# Fitting a minibinder to the strand edge of a LytTR domain

An exposed β-strand edge offers backbone hydrogen bonds that water already satisfies. A binder has to replace that water while fitting its side chains to the mixture of greasy and charged groups nearby. That was the problem posed by this target, the LytTR family transcriptional regulator DNA-binding domain-containing protein from Phocaeicola plebeius. Every structure and binding outcome described here was computed, and none was measured.

Target sequence: MGNLRVLHSNHIGYFKYISTKKSWEIALTDGSFVRLKGNLRAKNLCAYNDRFIQIHQSYIINIQYLCMIQNNHCIMYPPFHHIYELCISQKYKRELTAYFYQF

Starting binder, 93 residues: QELEIELEFPVDEDTFYEIEIRISPDGRTITIYVDEISGGERQRYVFLVDFDEDGDEAEAYLLVDDGVDEEILEVIIEVVEVLLELLEEEEEQ

A model of the two together, with the target as the first chain:
Amino acid sequence: MGNLRVLHSNHIGYFKYISTKKSWEIALTDGSFVRLKGNLRAKNLCAYNDRFIQIHQSYIINIQYLCMIQNNHCIMYPPFHHIYELCISQKYKRELTAYFYQF
Amino acid sequence: QELEIELEFPVDEDTFYEIEIRISPDGRTITIYVDEISGGERQRYVFLVDFDEDGDEAEAYLLVDDGVDEEILEVIIEVVEVLLELLEEEEEQ
Repeated sequence: MGNLRVLHSNHIGYFKYISTKKSWEIALTDGSFVRLKGNLRAKNLCAYNDRFIQIHQSYIINIQYLCMIQNNHCIMYPPFHHIYELCISQKYKRELTAYFYQF
Repeated sequence: QELEIELEFPVDEDTFYEIEIRISPDGRTITIYVDEISGGERQRYVFLVDFDEDGDEAEAYLLVDDGVDEEILEVIIEVVEVLLELLEEEEEQ
């Protein structure tokens, strides 16, 4: 018998793909991480909530926490303000530019 | 092949829910679409379930939007718990 944990979208800061594990990992607002061991793909993660935007083949961010874009990196509000790895790849840059200009 | 389950149930004179459950072929991903239909308006909620079977105990994560109604969430939690029990029984075979 297993356990069910409910994860609310406003407590999710970003997703990181862990290639050695072939799975996505969730960074939560409480500083913890959860690894999704199923076959959820970026398409699934982005479809369930329109605030989740893929910026890199390995990163999906919650734009609720997006503070600014600087030097092709997403700089996030606390508690994610010390995360320096959220880089934007060229494949996804066009989509972010369109979204960003809507603000 | 993806497994699909469709359910409908009324809440009141003008409101009913349509629920579609899609289970991935490997049984590790469940997508639940809940359409609330009220007065000709349709509002869709999407829930994702990630089922981990590799450890000593099965664990599941239910990803929910922060705007979902608590009553809807309670129903979805019960549905997910039943689905997980059924999926665990299939894994034992």

In the starting model, the binder's fifth strand paired with the target from N3 to S9. Its fourth strand reached the target's L36 to L40 loop and the helix bearing Y48, while its own helix lay against target L4 and V6. Each step mutated the parent, meaning the best design so far, and was compared with it.

## Step 1. Positions 51, 58 and 63

In this binder, F to Y at position 51, A to L at 58 and L to K at 63 were together predicted to reduce binding sharply. In the parent, F51 grazed target G38, A58 made a backbone hydrogen bond with target N3, and L63 rested against target L7 and Y48. The variant could not be placed reliably on the target. Burying a lysine charge among nonpolar side chains was a plausible cause, though it was not tested alone. The parent was kept.

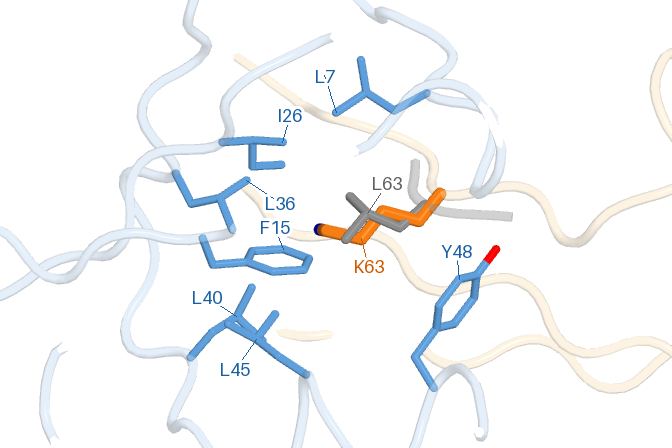
L to K at position 63, with the old side chain gray, the new one orange and target residues, including L7, L45 and Y48, blue. Dashes in these pictures mark polar contacts in a single prediction; the text goes by what most predictions agree on, which may be fewer bonds.

## Step 2. Position 61

Bearing Y to I at position 61, the binder was predicted to bind more strongly. On the fifth strand, the tyrosine had touched target R5, L7, V34 and L36, and isoleucine kept the aliphatic partners while letting go of R5. Binder L84 also gained target L4, while binder V64 lost target V6. A compact, branched side chain that favors β-strands probably suited this greasy patch better than a phenol ring. This variant became the parent.

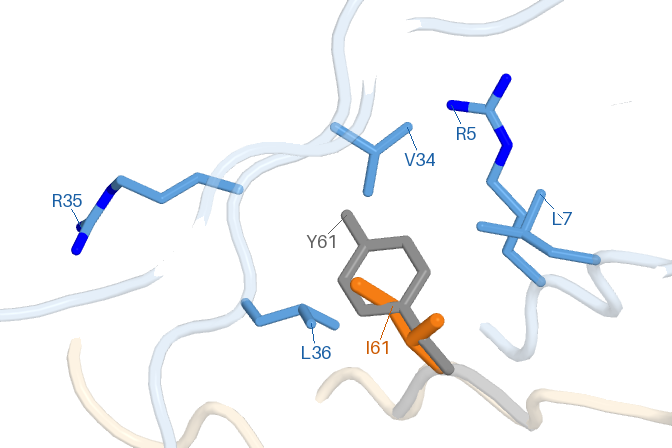
Y to I at position 61, beside target R5, L7, V34 and L36.

## Step 3. Positions 58 and 88

The variant with A to Y at position 58 and E to F at 88 was predicted to be affinity-enhancing. Y58 kept the backbone bond to target N3, added one to M1 and lay against M1 and G2. On the binder's helix, E88 had contacted that same pair, whereas F88 only brushed M1. The salt bridge from binder D52 to target K37 was among the losses. The tyrosine may have helped by covering the target's N-terminus, but the mutations were not separated. Both were carried forward.

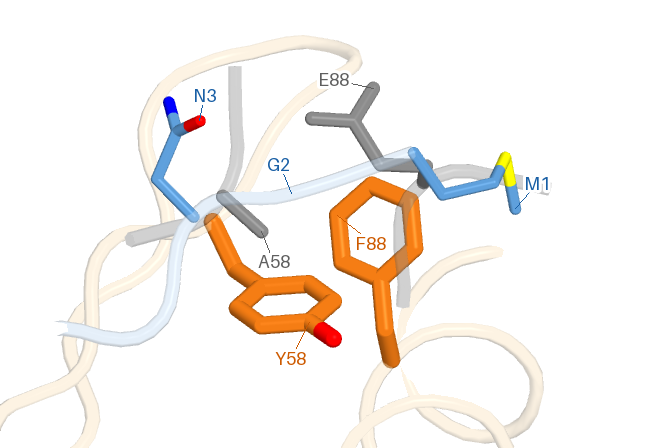
A to Y at position 58 and E to F at 88, near target M1, G2 and N3.

## Step 4. Positions 56 and 58

With D to E at position 56 and Y to A at 58, computed affinity came out behind the parent's. The loop residue at 56 lost its faint touch on target M1, and A58 retained only the backbone bond to target N3. New polar contacts, including the restored bridge from binder D52 to target K37, apparently did not compensate. This fitted a role for the ring at 58, without isolating it. The parent stayed.

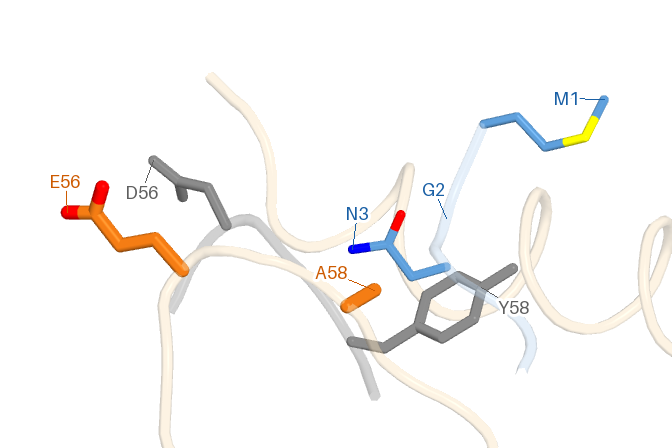
Y to A at position 58 and D to E at 56, near target M1, G2 and N3.

## Step 5. Positions 51, 65 and 88

For F to W at position 51, D to N at 65 and F to Y at 88, the predicted effect on binding was favorable. W51 grazed target G38 as before, and Y88 lost the light contact with target M1. The larger change came in the loop after the fifth strand, where D65 had formed a salt bridge with target R51. N65 instead nestled against target Y48 and N49 and hydrogen-bonded to both. An amide can donate as well as accept hydrogen bonds, which made N65 a likely but unproven contributor. All three mutations entered the parent.

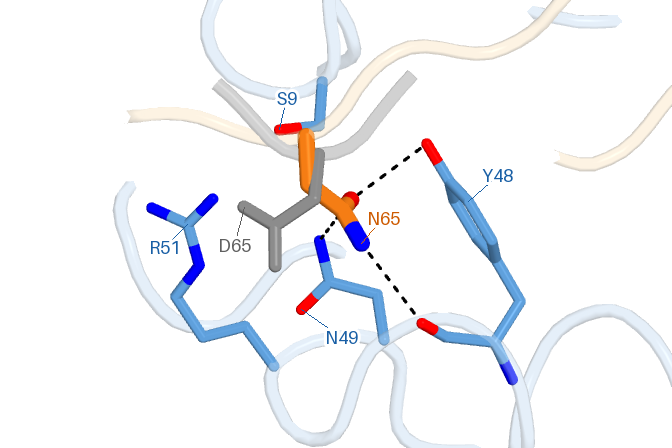
D to N at position 65, among target S9, Y48, N49 and R51.

## Step 6. Positions 59, 61 and 63

In this binder, E to Y at position 59, I to V at 61 and L to I at 63 were predicted to weaken binding greatly. Y59 traded a salt bridge with target K37 for contact with N3. The shorter V61 no longer reached target L36, and I63 kept target Y48 but lost L7. Binder Y58 also came away from target M1 and G2. Thinner packing along the central strand could explain the loss, as could the missing charge pair. None was retained.

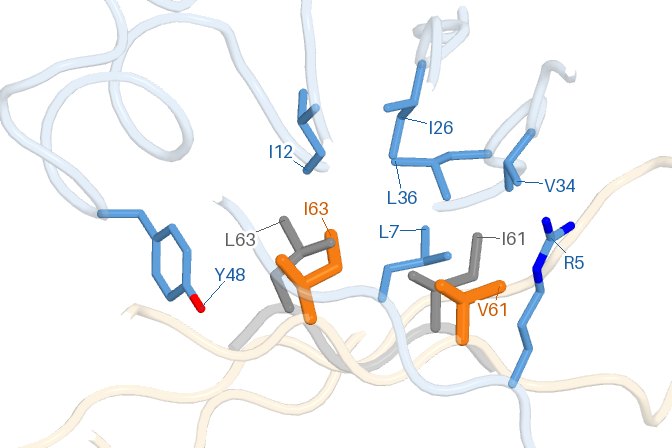
L to I at position 63 and I to V at 61, facing target L7, V34, L36 and Y48.

## Step 7. Positions 62, 81 and 85

Bearing L to I at position 62, E to H at 81 and E to D at 85, the binder was expected to bind less strongly. I62 preserved the backbone pairing with target R5 and L7 and the contact with V6, and added L4. On the helix, H81 met target L4 more fully than glutamate had, while D85 lost the hydrogen bond to the target's M1 backbone. These mixed changes did not clearly explain the decline, and the parent was kept.

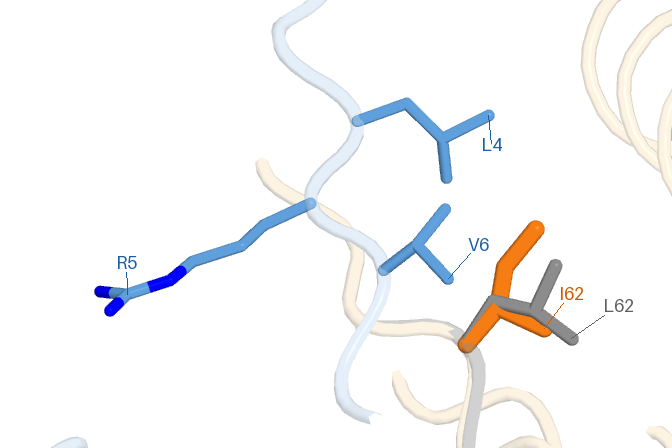
L to I at position 62, beside target L4, R5 and V6.

## Step 8. Position 44

The variant with R to K at position 44 was predicted to be affinity-preserving. Neither side chain on this part of the fourth strand engaged the target consistently, and the positive charge was conserved. The mutation was not adopted.

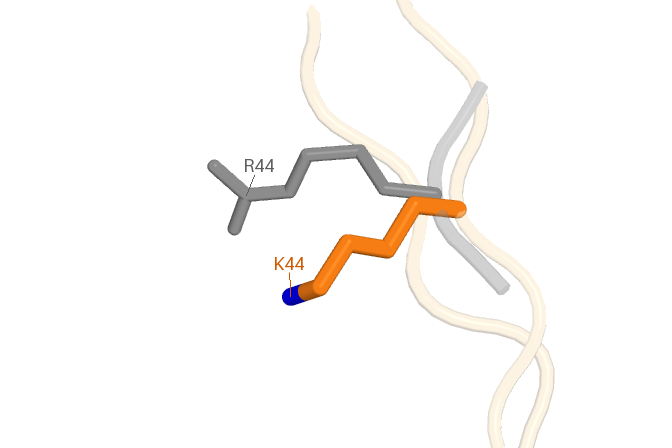
R to K at position 44, with no target residue close enough to draw.

## Step 9. Positions 52, 84 and 85

With D to N at position 52, L to G at 84 and E to M at 85, modelled affinity fell behind the parent's. N52 still touched target K37, but without a complementary charge. G84 gave up a slight contact with target L4, and M85 lost the hydrogen bond to target M1. Glycine may also have loosened the binder's helix, though the causes could not be separated. The parent stood.

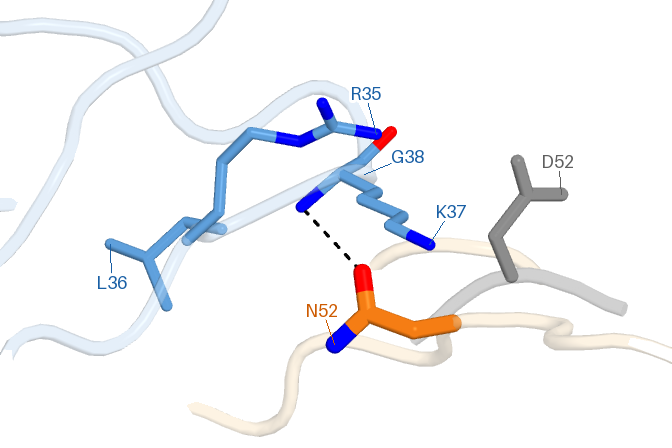
D to N at position 52, next to target L36, K37 and G38.

## Step 10. Position 24

For S to D at position 24, the predicted effect on binding was essentially null. The loop serine had no lasting partner, and aspartate merely skimmed target N44, probably leaving its charge in water. The parent was unchanged.

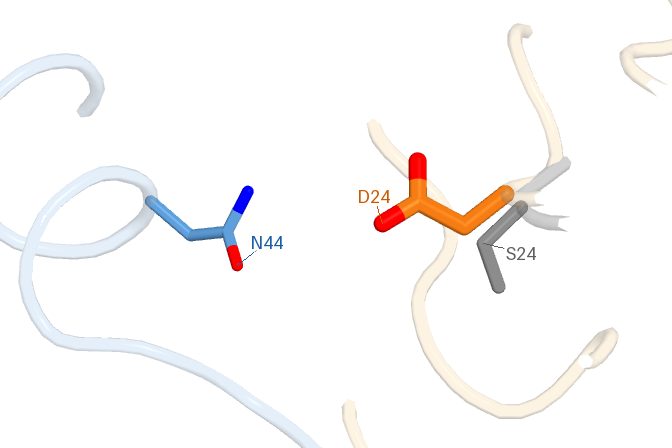
S to D at position 24, near target N44.

## Step 11. Position 50

In this binder, D to N at position 50 was predicted to leave binding about the same. From the fourth strand, D50 had hydrogen-bonded along the target backbone from K37 to L40. N50 kept only the bond to K37, while resting against K37 and L40. The smaller network may have been offset by the lower cost of burying a neutral amide. The mutation was not taken up here.

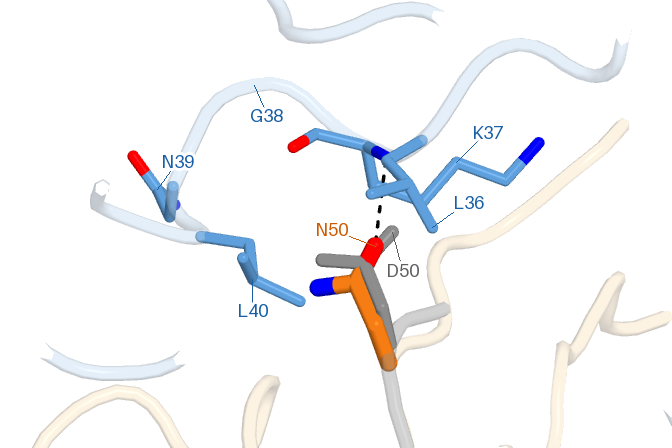
D to N at position 50, against the target loop from L36 to L40.

## Step 12. Positions 22, 56 and 66

Bearing R to E at position 22, D to E at 56 and D to E at 66, the binder was predicted to bind with similar strength. Position 22 stayed clear of the target, and 56 still brushed target M1. In its loop, E66 kept contact with target N10 but lost the hydrogen bond to S9. The apparent tolerance of E56 pointed further toward the lost tyrosine as the cause in step 4. The parent was retained.

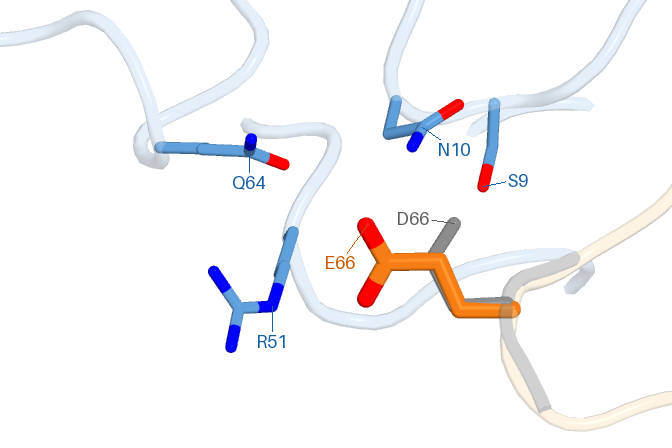
D to E at position 66, near target S9, N10 and R51.

## Step 13. Position 46

The variant with V to M at position 46 was computed to be affinity-preserving. Both fourth-strand side chains leaned on target Y48, and methionine's extra length found no new partner. Valine was kept.

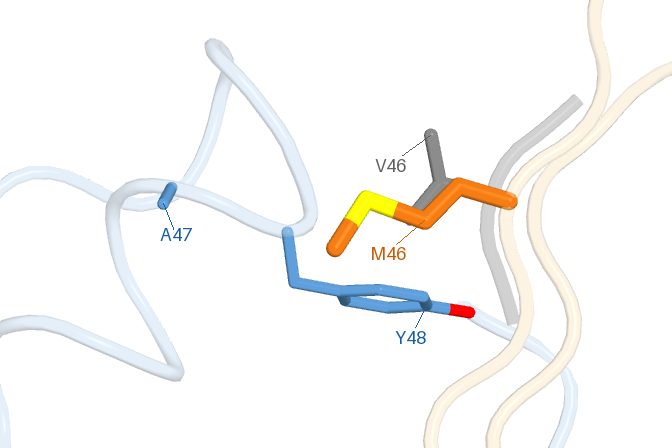
V to M at position 46, beside target A47 and Y48.

## Step 14. Positions 22 and 66

With R to E at position 22 and D to E at 66, predicted affinity came out even with the parent's. E22 remained off the interface. E66 again kept target N10 and lost S9, this time also forming a salt bridge with target R51. That pairing, perhaps weakened by surrounding water, brought no evident benefit, and neither mutation was kept.

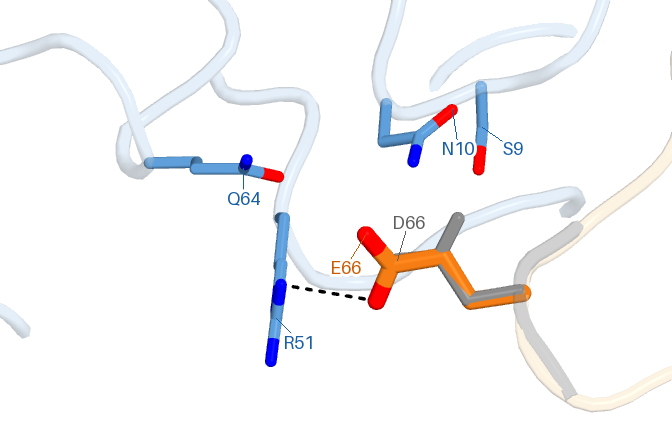
D to E at position 66, with target S9, N10, R51 and Q64.

## Step 15. Position 85

For E to D at position 85 alone, the computed effect on binding was negligible. This time the shorter acid held the hydrogen bond to the target's M1 backbone. The decline in step 7 therefore seemed to involve I62, H81 or the combination. E85 stayed.

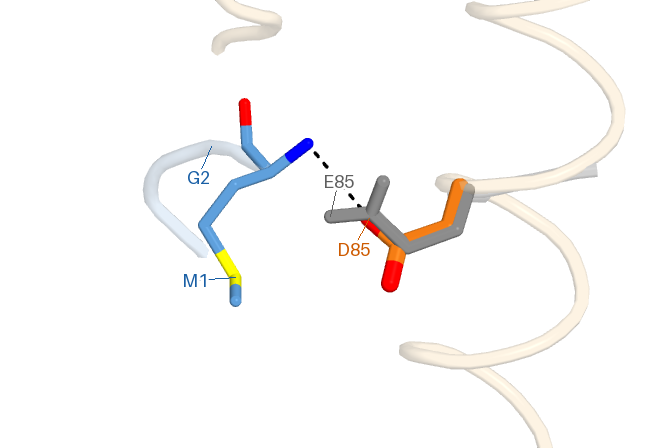
E to D at position 85, near target M1 and G2.

## Step 16. Positions 9, 24 and 50

In this binder, F to V at position 9, S to D at 24 and D to N at 50 were predicted to boost binding. Position 9, on the first strand, made no regular target contact before or after. D24 now formed a salt bridge with target R41. N50 kept aspartate's contacts with target L36, G38 and L40 and its backbone bonds to K37, G38 and N39, losing the bond to L40. Since D24 and N50 had each been neutral alone, the gain may have come from their combination or indirectly from V9. All three were carried forward.

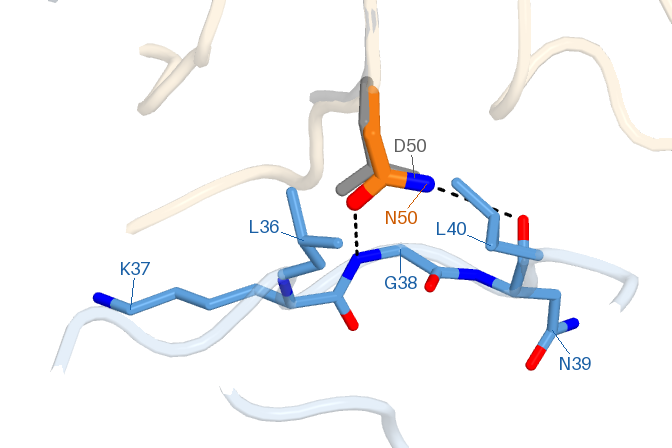
D to N at position 50, alongside target L36, K37, G38, N39 and L40.

## Step 17. Position 84

Bearing L to R at position 84, the binder was predicted to bind far less strongly. The helix leucine had only just reached target L4, and arginine lay against M1 instead. Farther away, binder T29 and N50 lost hydrogen bonds to the target backbone at N39 and G38. Considering the glycine variant of step 9 as well, L84 may have supported the helix's nonpolar packing more than its slight target contact suggested. Leucine was retained.

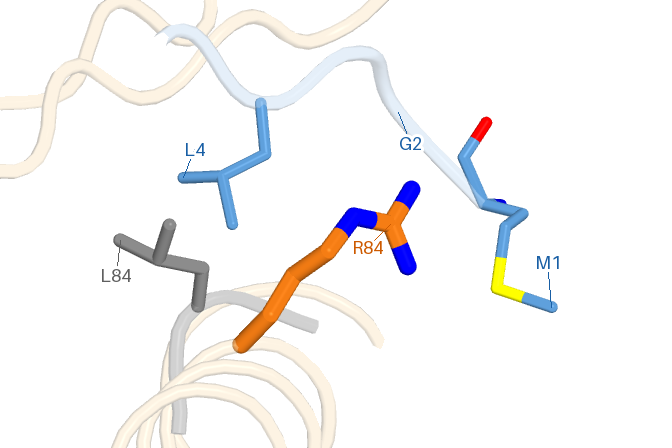
L to R at position 84, near target M1, G2 and L4.

## Step 18. Positions 22, 33 and 68

The variant with R to E at position 22, Y to L at 33 and V to P at 68 was predicted to be strongly affinity-lowering. None of these positions held a persistent target contact before or after, yet binder D26 and T29 lost their bonds to target N39, and T29 left N44. E22 had appeared tolerable earlier, so L33 in the third strand or P68 in a loop may have distorted the binder, although the contacts could not establish this. The parent was kept.

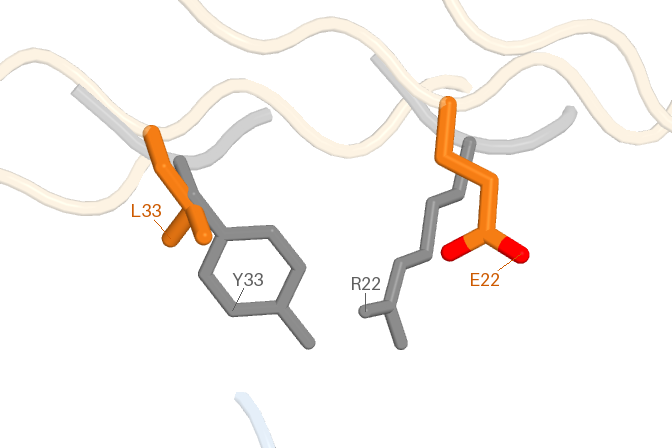
R to E at position 22 and Y to L at 33, with no target residue close enough to draw.

## The resulting design

The best design came from step 16. It differed from the start by V9, D24, N50, W51, Y58, I61, N65 and Y88, and was predicted to bind far better, with a confidently modelled interface.

Final sequence: QELEIELEVPVDEDTFYEIEIRIDPDGRTITIYVDEISGGERQRYVFLVNWDEDGDEYEAILLVNDGVDEEILEVIIEVVEVLLELLYEEEEQ

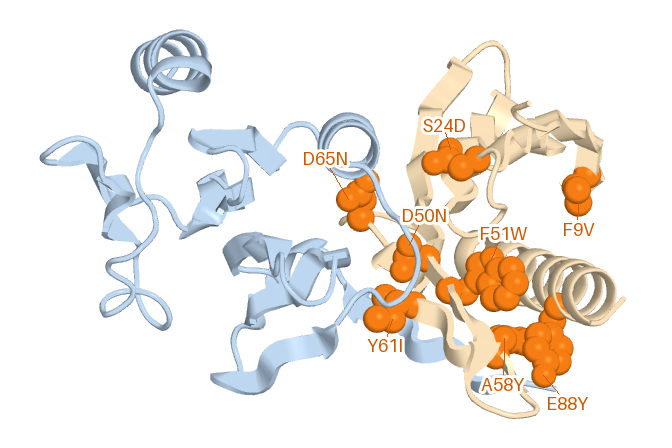
The final complex, with the target pale blue, the binder pale orange and side chains that differ from the start shown as orange spheres.

## What this target wants from a binder

The predictions favored a strand whose backbone, at binder positions 58, 60, 62 and 64, paired with target N3 to S9. Aliphatic side chains lined this core, with I61 against target L7, V34 and L36, and L63 against L7 and Y48. Isoleucine over tyrosine at 61 was the only gain traced to a single mutation. Binder V46 and L48 added nonpolar cover for target Y48, as I77 and V80 did for target V6 and L4.

Around that core, the favored designs carried an aromatic ring at 58 over the target's N-terminus, an amide at 65 beside target Y48 and N49, and an acid at 24 near target R41, each gained in combination with other mutations. Position 50 accepted aspartate or asparagine against the target's K37 to N39 backbone, and 85 accepted either acid.

The clearest thing to avoid was arginine in place of binder L84. Predictions also went against combinations that put a charge at 63, reduced the reach of 61 and 63, removed the ring at 58, or altered Y33 and V68 away from the interface.